# Designing a nanobody against an Agrococcus glutamine amidotransferase domain

The target is a glutamine amidotransferase domain-containing protein from Agrococcus, and the sequence used may be one domain of it.

Target sequence: MARSVLFIKHIEYETGGHATTLLSHLPTREAVFETAMPPLDEIAGIVITGGQMSAAEVDRYPSLQATAELALQAIDAEVPVLGICLGHQIIGRALGGVHREGVVDAVGILDIELLEPDPWLGDHVGPLGAMRWNSDVVSLPPGARLLASSATVDNDAFRYGSALGMQFHLEADDRVMRLWDSVASPTLSELRDADAVAEWRAHLATDETLLGVVERGFGAFAEACAARL

Starting nanobody (VHH): EVQLVESGGGLVQAGGSLRLSCVASGITNSILFRAWYRQPPGNERDWVATILSSNPNYADSVKGRFTVSRDNAKNTLYLQMNSLEPEDTATYYCWDSIHFIWGQGTLVTVSS

Predicted structure:
Amino acid sequence: MARSVLFIKHIEYETGGHATTLLSHLPTREAVFETAMPPLDEIAGIVITGGQMSAAEVDRYPSLQATAELALQAIDAEVPVLGICLGHQIIGRALGGVHREGVVDAVGILDIELLEPDPWLGDHVGPLGAMRWNSDVVSLPPGARLLASSATVDNDAFRYGSALGMQFHLEADDRVMRLWDSVASPTLSELRDADAVAEWRAHLATDETLLGVVERGFGAFAEACAARL
Amino acid sequence: EVQLVESGGGLVQAGGSLRLSCVASGITNSILFRAWYRQPPGNERDWVATILSSNPNYADSVKGRFTVSRDNAKNTLYLQMNSLEPEDTATYYCWDSIHFIWGQGTLVTVSS
Repeated sequence: MARSVLFIKHIEYETGGHATTLLSHLPTREAVFETAMPPLDEIAGIVITGGQMSAAEVDRYPSLQATAELALQAIDAEVPVLGICLGHQIIGRALGGVHREGVVDAVGILDIELLEPDPWLGDHVGPLGAMRWNSDVVSLPPGARLLASSATVDNDAFRYGSALGMQFHLEADDRVMRLWDSVASPTLSELRDADAVAEWRAHLATDETLLGVVERGFGAFAEACAARL
Repeated sequence: EVQLVESGGGLVQAGGSLRLSCVASGITNSILFRAWYRQPPGNERDWVATILSSNPNYADSVKGRFTVSRDNAKNTLYLQMNSLEPEDTATYYCWDSIHFIWGQGTLVTVSS
């Protein structure tokens, strides 16, 4: 039975941005608000993207619980797992991190500090201007390695076995940004009182460090998934 | 409804050993990410050890002295504590990641 990379989504219209593009040479499938997940034997890797709910709203969104359970099983089996924004919080909370709602106002291109190299973040250590859109955070899970932090958020990225969580939107490409600005309420542009799409487009087009992190990170993740095919 | 019940705490002399148990009831059939935490008197709750299936991870302060294990047939998580030190004195709690549930705790007191 052929394996695929599973994209887990908590918004019907959500796209994977750079992750979808850089994994397009591999078989992929989606789970959208699903509680009945594919068996792990059919999964080469997992990408958990963002959403509008709190990671703690498991009673209202049973898919959050199903997602956490599958992620823990995948980590146990050394299956690659990448959590972005909400996905970072789902994984972090499941591993014993403390989830806190509404404690930051992280909107737009903000500096994060990459603290050490990681296969899926590359070799860059130091500042990175990354797309942020979160008010909730999750603390570093016990036993995890801290990979990134910022002035307002201690845990911007972590490694736990085969899982990497990142609070920032490394996947955000121009299409994702335009989509968010068309469907969110309030939109990112409204929250920033500026054209957030144009700002990101300019930043992404010219920041060679960010482009390198995007390409090497999702490329390395894709290689890890490919090894399980 | 899922419940966690810890047992095995008590008073022990420094250098001694104790084995803690945490019995889970309610849900028994999935891989559970379970952990031991401890709360020293007057302090915050600290992580001790985690087990994901058969893969354990430990806080630096207990590595080599403590061993976490589980018995799926009995739905029980264990913490074997050897070479106990007075600094290990705490209430020990079992935690289940899926249900976000804590046990009521079991007190371990290590005297010199």

Numbering is sequential along each chain and follows no antibody scheme. The site on the target is largely helical. It offers hydrophobic Leu72, Ile75 and Leu95, acidic Glu69 and Asp76, and basic Arg93, with nearby loops adding Glu78, Gly96, Pro142 and Gly143.

Nothing here has been assayed: all structures and effects on binding are model predictions. Each variant carries mutations in the binder and is compared with the parent, the best design so far.

## 1. What does Ser97Asp do?

Prediction: Ser97Asp is expected to reduce affinity. In the parent, CDR3 Ser97 lies against target Ala94 and hydrogen-bonds to its backbone. The variant has no reliable binding pose. Aspartate adds a charge and cannot donate a side-chain hydrogen bond, which may suit this spot poorly. The parent stays.

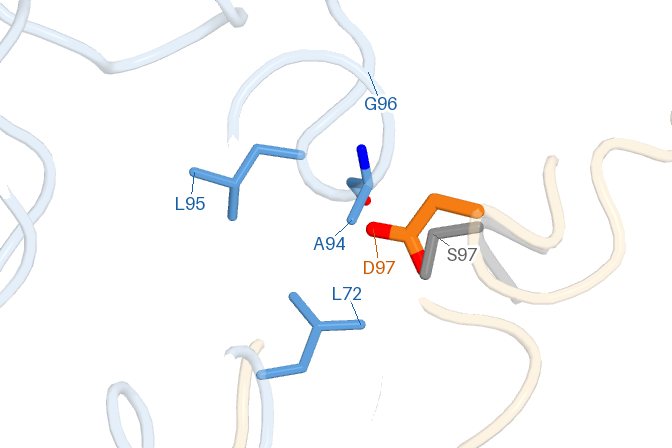
Ser97Asp overlaid on the parent's pose near target Ala94 and Leu95, with the old side chain gray, the new one orange and target residues blue. Throughout, dashed lines are the polar contacts of just the one model drawn; only those that persist from model to model count as bonds in the text.

## 2. How do Phe33Val, Ile98Tyr and Phe100Met fare together?

Prediction: The variant is a poorer predicted binder and is dropped. The parent's Phe33, in CDR1, rests on target Leu72 and Leu95. In CDR3, Ile98 meets target Glu69 and Leu72, and Phe100 lies against target Arg93. Valine may leave a gap, or tyrosine may crowd the helix, but the variant's placement is uncertain and no mutation can be singled out.

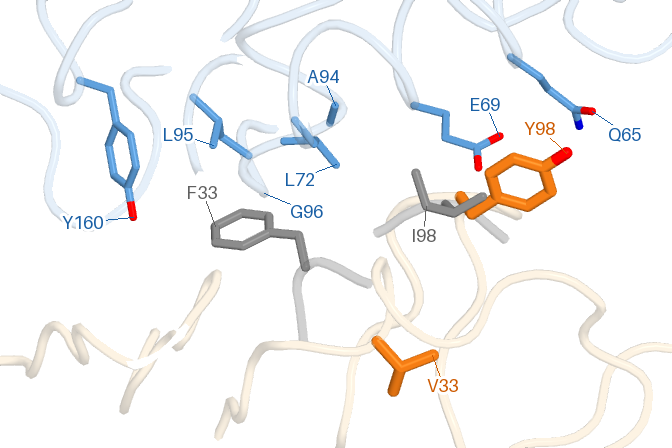
Ile98Tyr and Phe33Val with target Gln65, Glu69, Leu72 and Leu95.

## 3. What follows from Ile31Leu, Leu52Ile and Asn57Arg?

Prediction: Together they are predicted to destabilize the complex, so the parent is kept. Its CDR1 Ile31 has no steady contact. In CDR2, Leu52 sits against target Ile75 and Asp76, while Asn57 grazes target Gly143 and Tyr160. No convincing pose emerges for the variant. Altered branching at 52 or a bulky charge at 57 could be responsible.

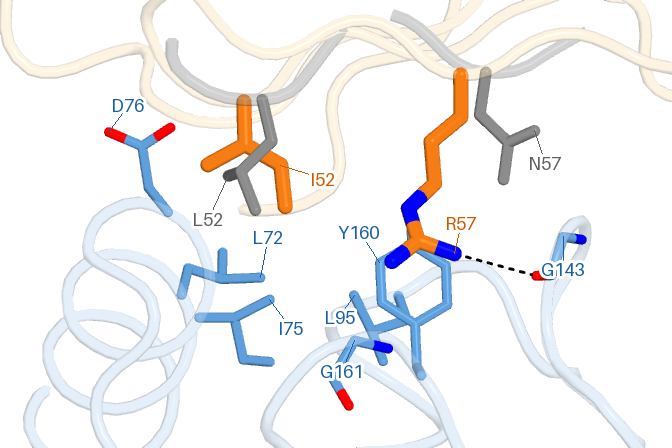
Leu52Ile and Asn57Arg with target Ile75, Asp76, Gly143 and Tyr160.

## 4. What is the effect of Thr50Ser, Ser54Asp and Ser97Leu?

Prediction: This variant is expected to be a weaker binder and is set aside. In the parent, CDR2 Thr50 and Ser54 only brush target Tyr160 and Asp76, respectively. Leucine removes the Ser97 hydroxyl that bonds to target Ala94, and Asp54 might repel target Asp76. Without a dependable pose, both explanations are tentative.

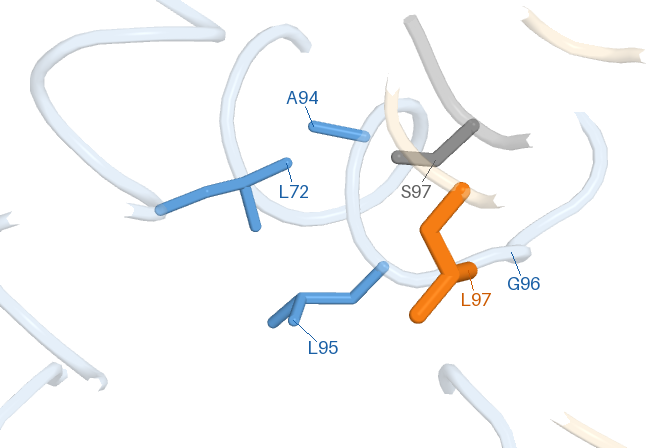
Ser97Leu with target Leu72, Ala94, Leu95 and Gly96.

## 5. What do Asn55Lys and Ile98Leu do?

Prediction: The pair is expected to enhance affinity. CDR2 Asn55 has no lasting contact, whereas Lys55 forms a salt bridge with target Glu78 and a hydrogen bond to the backbone of target Asp76. Leu98 keeps isoleucine's backbone hydrogen bond to target Gln65 and its packing against target Glu69 and Leu72, and also reaches target Ala68.

A long, positive side chain plausibly suits this acidic patch, and leucine may follow the helix surface more closely, though their contributions cannot be separated. This variant becomes the parent.

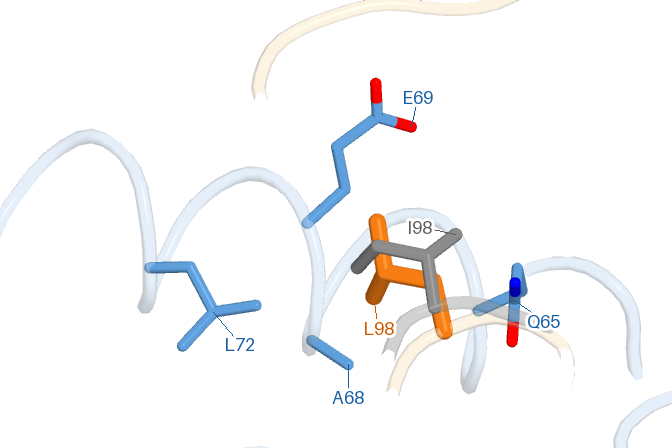
Ile98Leu with target Gln65, Ala68, Glu69 and Leu72.

## 6. How do Leu52Ala and Leu98Tyr fare?

Prediction: They are predicted to be strongly deleterious, and neither is kept. The parent's Leu52 touches target Leu72, Ile75 and Asp76, and its Leu98 also meets target Leu72. The variant cannot be placed with confidence. Alanine may give up hydrophobic contact, while tyrosine may be too bulky.

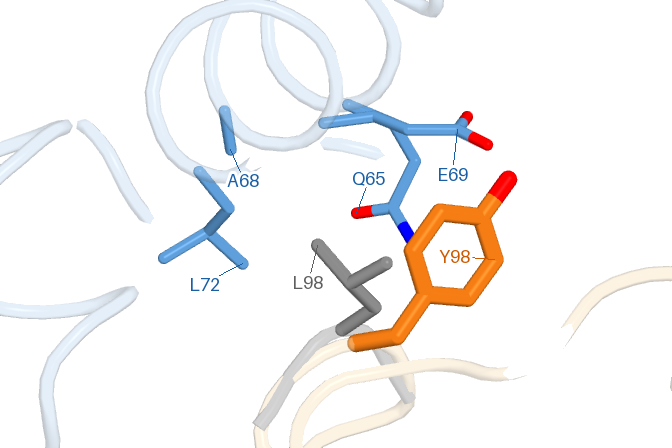
Leu98Tyr overlaid on the parent's pose, with target Gln65, Ala68, Glu69 and Leu72.

## 7. What happens with Phe33Arg?

Prediction: Phe33Arg gives a much poorer predicted binder, so the parent stands. The phenylalanine ring covers target Leu72 and Leu95, and with arginine no credible pose is found. The likely cost is burying a charge against leucines that cannot compensate for it.

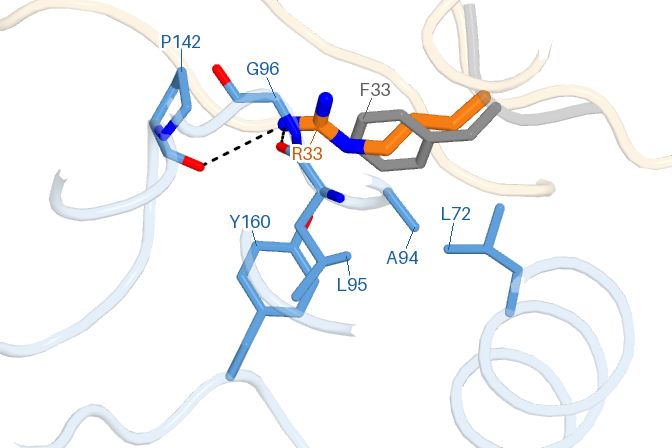
Phe33Arg with target Leu72, Leu95 and Tyr160.

## 8. What comes of Leu52Val and Leu98Gly?

Prediction: A large drop in affinity is expected, and the variant is discarded. Valine shortens the side chain that reaches target Leu72, Ile75 and Asp76. Glycine removes the one covering target Ala68, Glu69 and Leu72. Lost packing is a reasonable inference, although the new pose is unresolved.

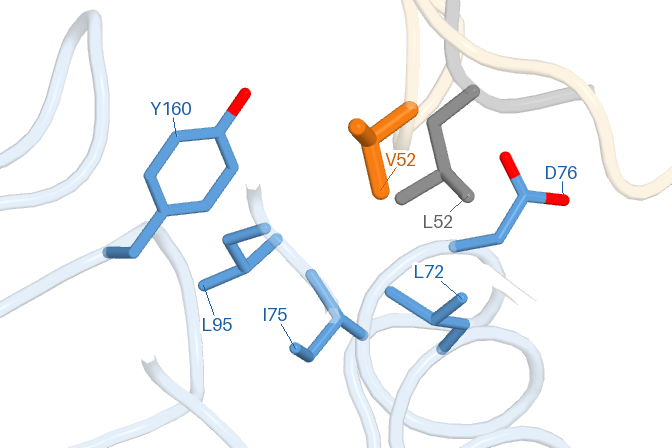
Leu52Val with target Leu72, Ile75 and Asp76.

## 9. What does Ser53Thr change?

Prediction: Ser53Thr is predicted to be deleterious and is not adopted. At this CDR2 position, both serine and threonine touch target Asp76 and hydrogen-bond to it. Threonine adds a methyl group, but the contacts do not explain the result.

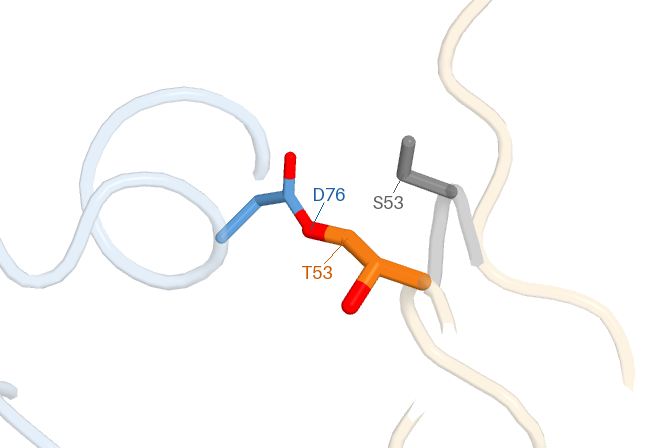
Ser53Thr with target Asp76.

## 10. How does Leu52Tyr fare?

Prediction: Leu52Tyr is predicted to destabilize the complex greatly. Leucine fits against target Leu72, Ile75 and Asp76, whereas the tyrosine variant has no well-defined pose. Its long, rigid side chain may not fit the same space. The parent is retained.

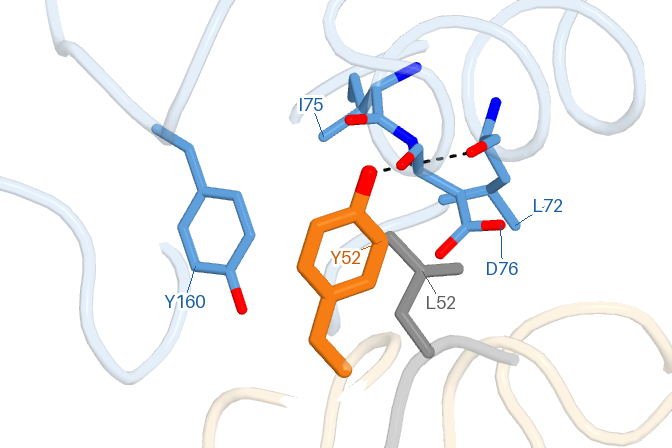
Leu52Tyr with target Leu72, Ile75, Asp76 and Tyr160.

## 11. What is the effect of Leu52Phe and Leu98Ile?

Prediction: The variant is expected to be a far weaker binder and is dropped. It puts another ring where Leu52 meets target Leu72, Ile75 and Asp76, and restores Ile98, which lacks the target Ala68 contact in the starting design. No trustworthy pose results. The resemblance to Leu52Tyr suggests trouble with ring bulk, but the reversion may also contribute.

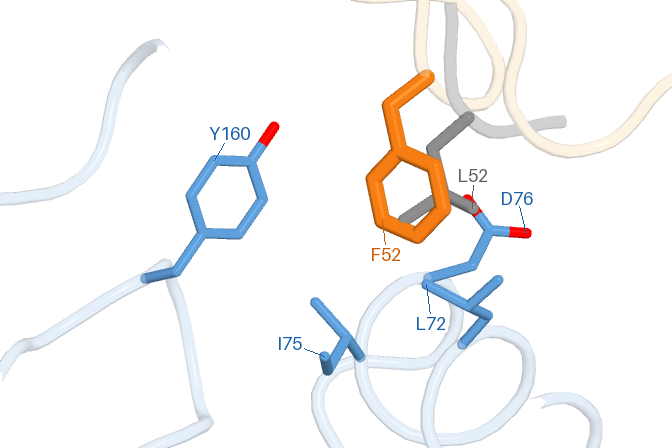
Leu52Phe with target Leu72, Ile75, Asp76 and Tyr160.

## 12. What happens with Ser53Gly?

Prediction: Ser53Gly gives a much better predicted binder, which becomes the parent. Glycine gives up serine's hydrogen bond to target Asp76 and only skims that residue. Elsewhere, framework Trp47 regains a contact with target Gly143 that is present in the starting design.

The local contacts do not account for so large a gain. Glycine may let CDR2 settle differently, and the serine hydrogen bond appears dispensable.

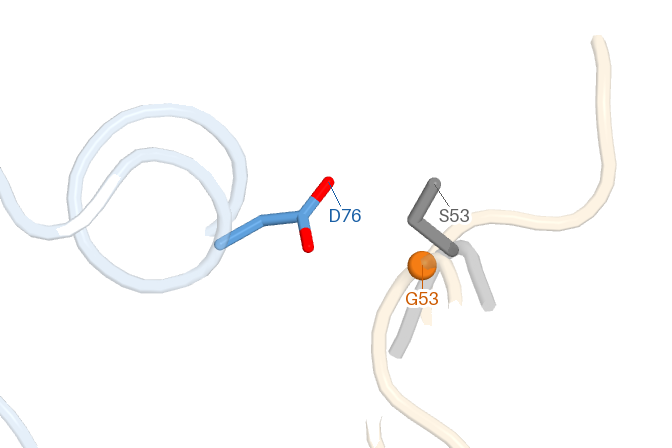
Ser53Gly with target Asp76.

## 13. What does Leu52Lys do?

Prediction: Leu52Lys is expected to reduce affinity sharply, so leucine stays. Lysine could in principle pair with target Asp76, yet the variant finds no reliable pose. Leu52 also contacts target Leu72 and Ile75, so hydrophobic fit probably matters more here than charge pairing.

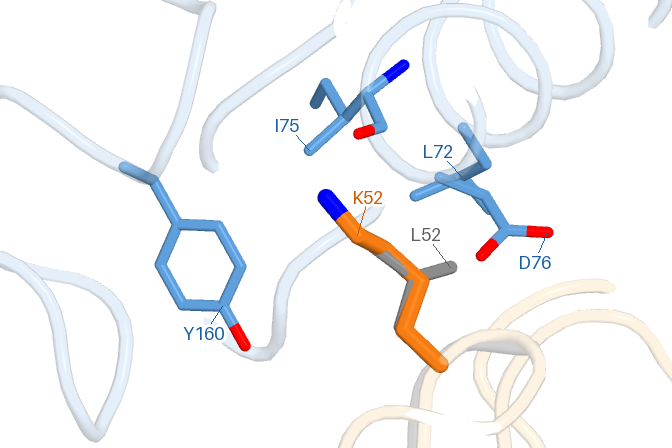
Leu52Lys overlaid on the parent's pose, with target Leu72, Ile75 and Asp76.

## 14. What follows from Phe33Leu?

Prediction: Phe33Leu is predicted to be beneficial and is carried forward. Leucine rests on target Leu72 and Leu95, just as phenylalanine does, so the contacts alone do not explain the gain. A smaller, more flexible hydrophobic side chain may nestle more easily against them.

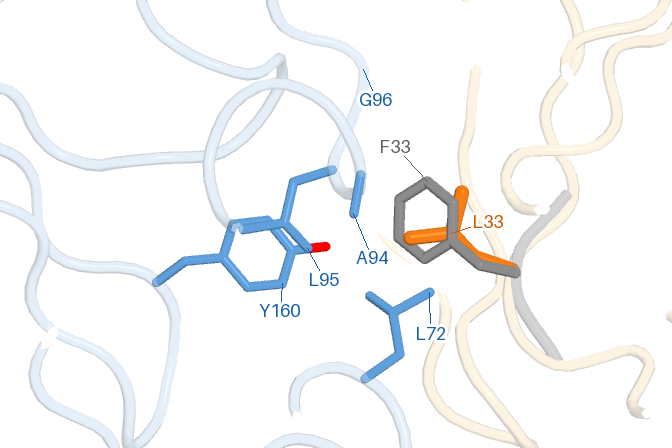
Phe33Leu with target Leu72, Leu95 and Tyr160.

## 15. How do Leu52Ala, Lys55Arg and Leu98Phe fare together?

Prediction: The result is a far poorer predicted binder, and the parent remains. Alanine trims the side chain facing target Leu72, Ile75 and Asp76. Arginine keeps the charge but reshapes the partner of target Glu78, and phenylalanine adds bulk where Leu98 meets target Ala68, Glu69 and Leu72. The pose is uncertain, and losing the leucines is a plausible but unproven cause.

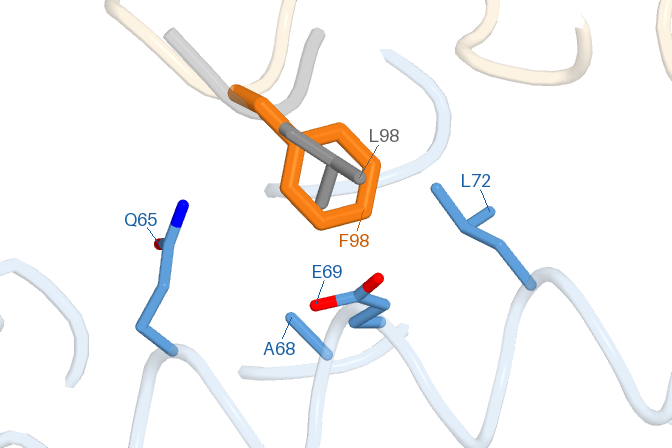
Leu98Phe overlaid on the parent's pose, with target Gln65, Ala68, Glu69 and Leu72.

## 16. What comes of Gly53Asn, His99Gly and Phe100His?

Prediction: This variant is expected to be a stronger binder and becomes the parent. Asn53 lies against target Asp76 and hydrogen-bonds to it, where glycine hardly makes contact. In CDR3, neither His99 nor Gly99 engages the target steadily, and His100 takes over phenylalanine's contact with target Arg93.

Binder Lys55 also gains a salt bridge to target Asp76, while binder Asn57 loses a hydrogen bond to the backbone of target Gly143. The added polar contacts may outweigh that loss, but the gain belongs to the mutations as a set.

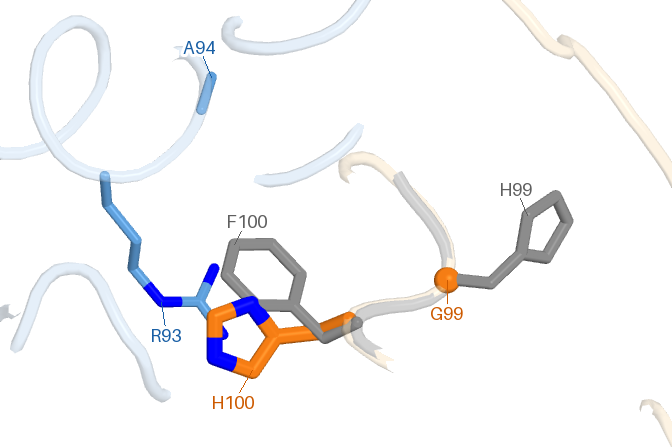
Phe100His and His99Gly with target Arg93 and Ala94.

## 17. What do Ser30Asn, Ser97Phe and His100Asp do?

Prediction: They are predicted to destabilize the complex severely and are not kept. In CDR1, Ser30 touches and hydrogen-bonds to target Glu69, whereas Asn30 has no steady contact. Phe97 trades the hydrogen bond to the target Ala94 backbone for packing against target Ala68, Leu72 and Ala94. Asp100 replaces histidine's packing against target Arg93 with a salt bridge.

Meanwhile, binder Leu98 loses target Ala68 and Leu72, and binder Leu32 loses target Glu69. Phe97 may be displacing its neighbor, though its effect is not isolated. New contacts have to be weighed against those that disappear.

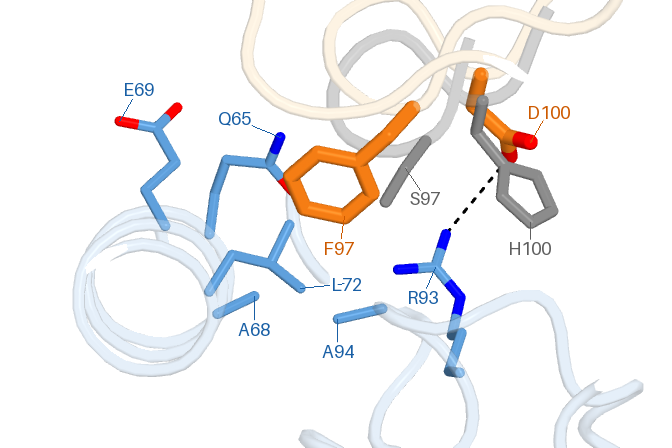
Ser97Phe and His100Asp with target Ala68, Leu72, Arg93 and Ala94.

## The final design

Variant 16 is the best overall, a far better predicted binder than the start, with a confidently modelled interface. Relative to the start, it carries Phe33Leu, Ser53Asn, Asn55Lys, Ile98Leu, His99Gly and Phe100His.

Final sequence: EVQLVESGGGLVQAGGSLRLSCVASGITNSILLRAWYRQPPGNERDWVATILNSKPNYADSVKGRFTVSRDNAKNTLYLQMNSLEPEDTATYYCWDSLGHIWGQGTLVTVSS

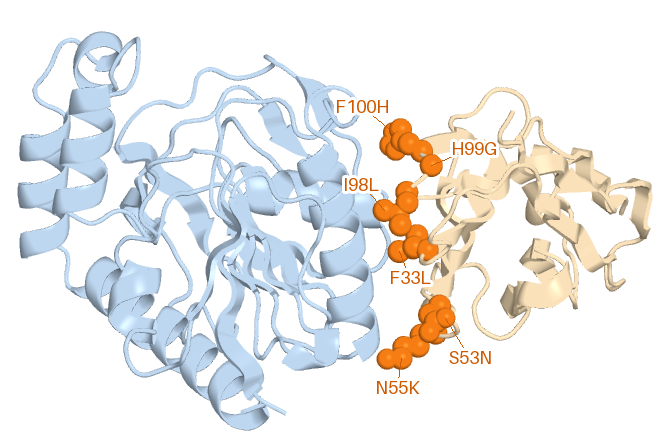
The final complex, with the target pale blue, the binder pale orange and side chains that differ from the start as orange spheres.

## What this target wants from a binder

The predictions favor medium-sized aliphatic side chains around target Leu72, supplied by binder Leu32, Leu33, Leu52 and Leu98. Leucine outperforms phenylalanine at 33. Every variant that replaces Leu52 fares worse, although only tyrosine and lysine are tested alone. Binder Trp47 and Trp95 extend the interface onto the target's loops, at Pro142 and Gly143 and at Gly96, respectively.

Around this core, the favored design meets the target's acids with hydrogen-bond donors and positive charge: Ser30 for target Glu69, Asn53 for target Asp76, and Lys55 for target Asp76 and Glu78. Glycine also does well at 53, so a hydrogen bond there seems optional. In CDR3, the predictions favor keeping small Ser97 against the target Ala94 backbone and a ring at 100 against target Arg93.

They argue against arginine at 33, lysine or an aromatic ring at 52, threonine at 53 and aspartate at 97. Bulky residues at 97, and glycine or aromatic residues at 98, also look best avoided, though that evidence comes only from combined mutations.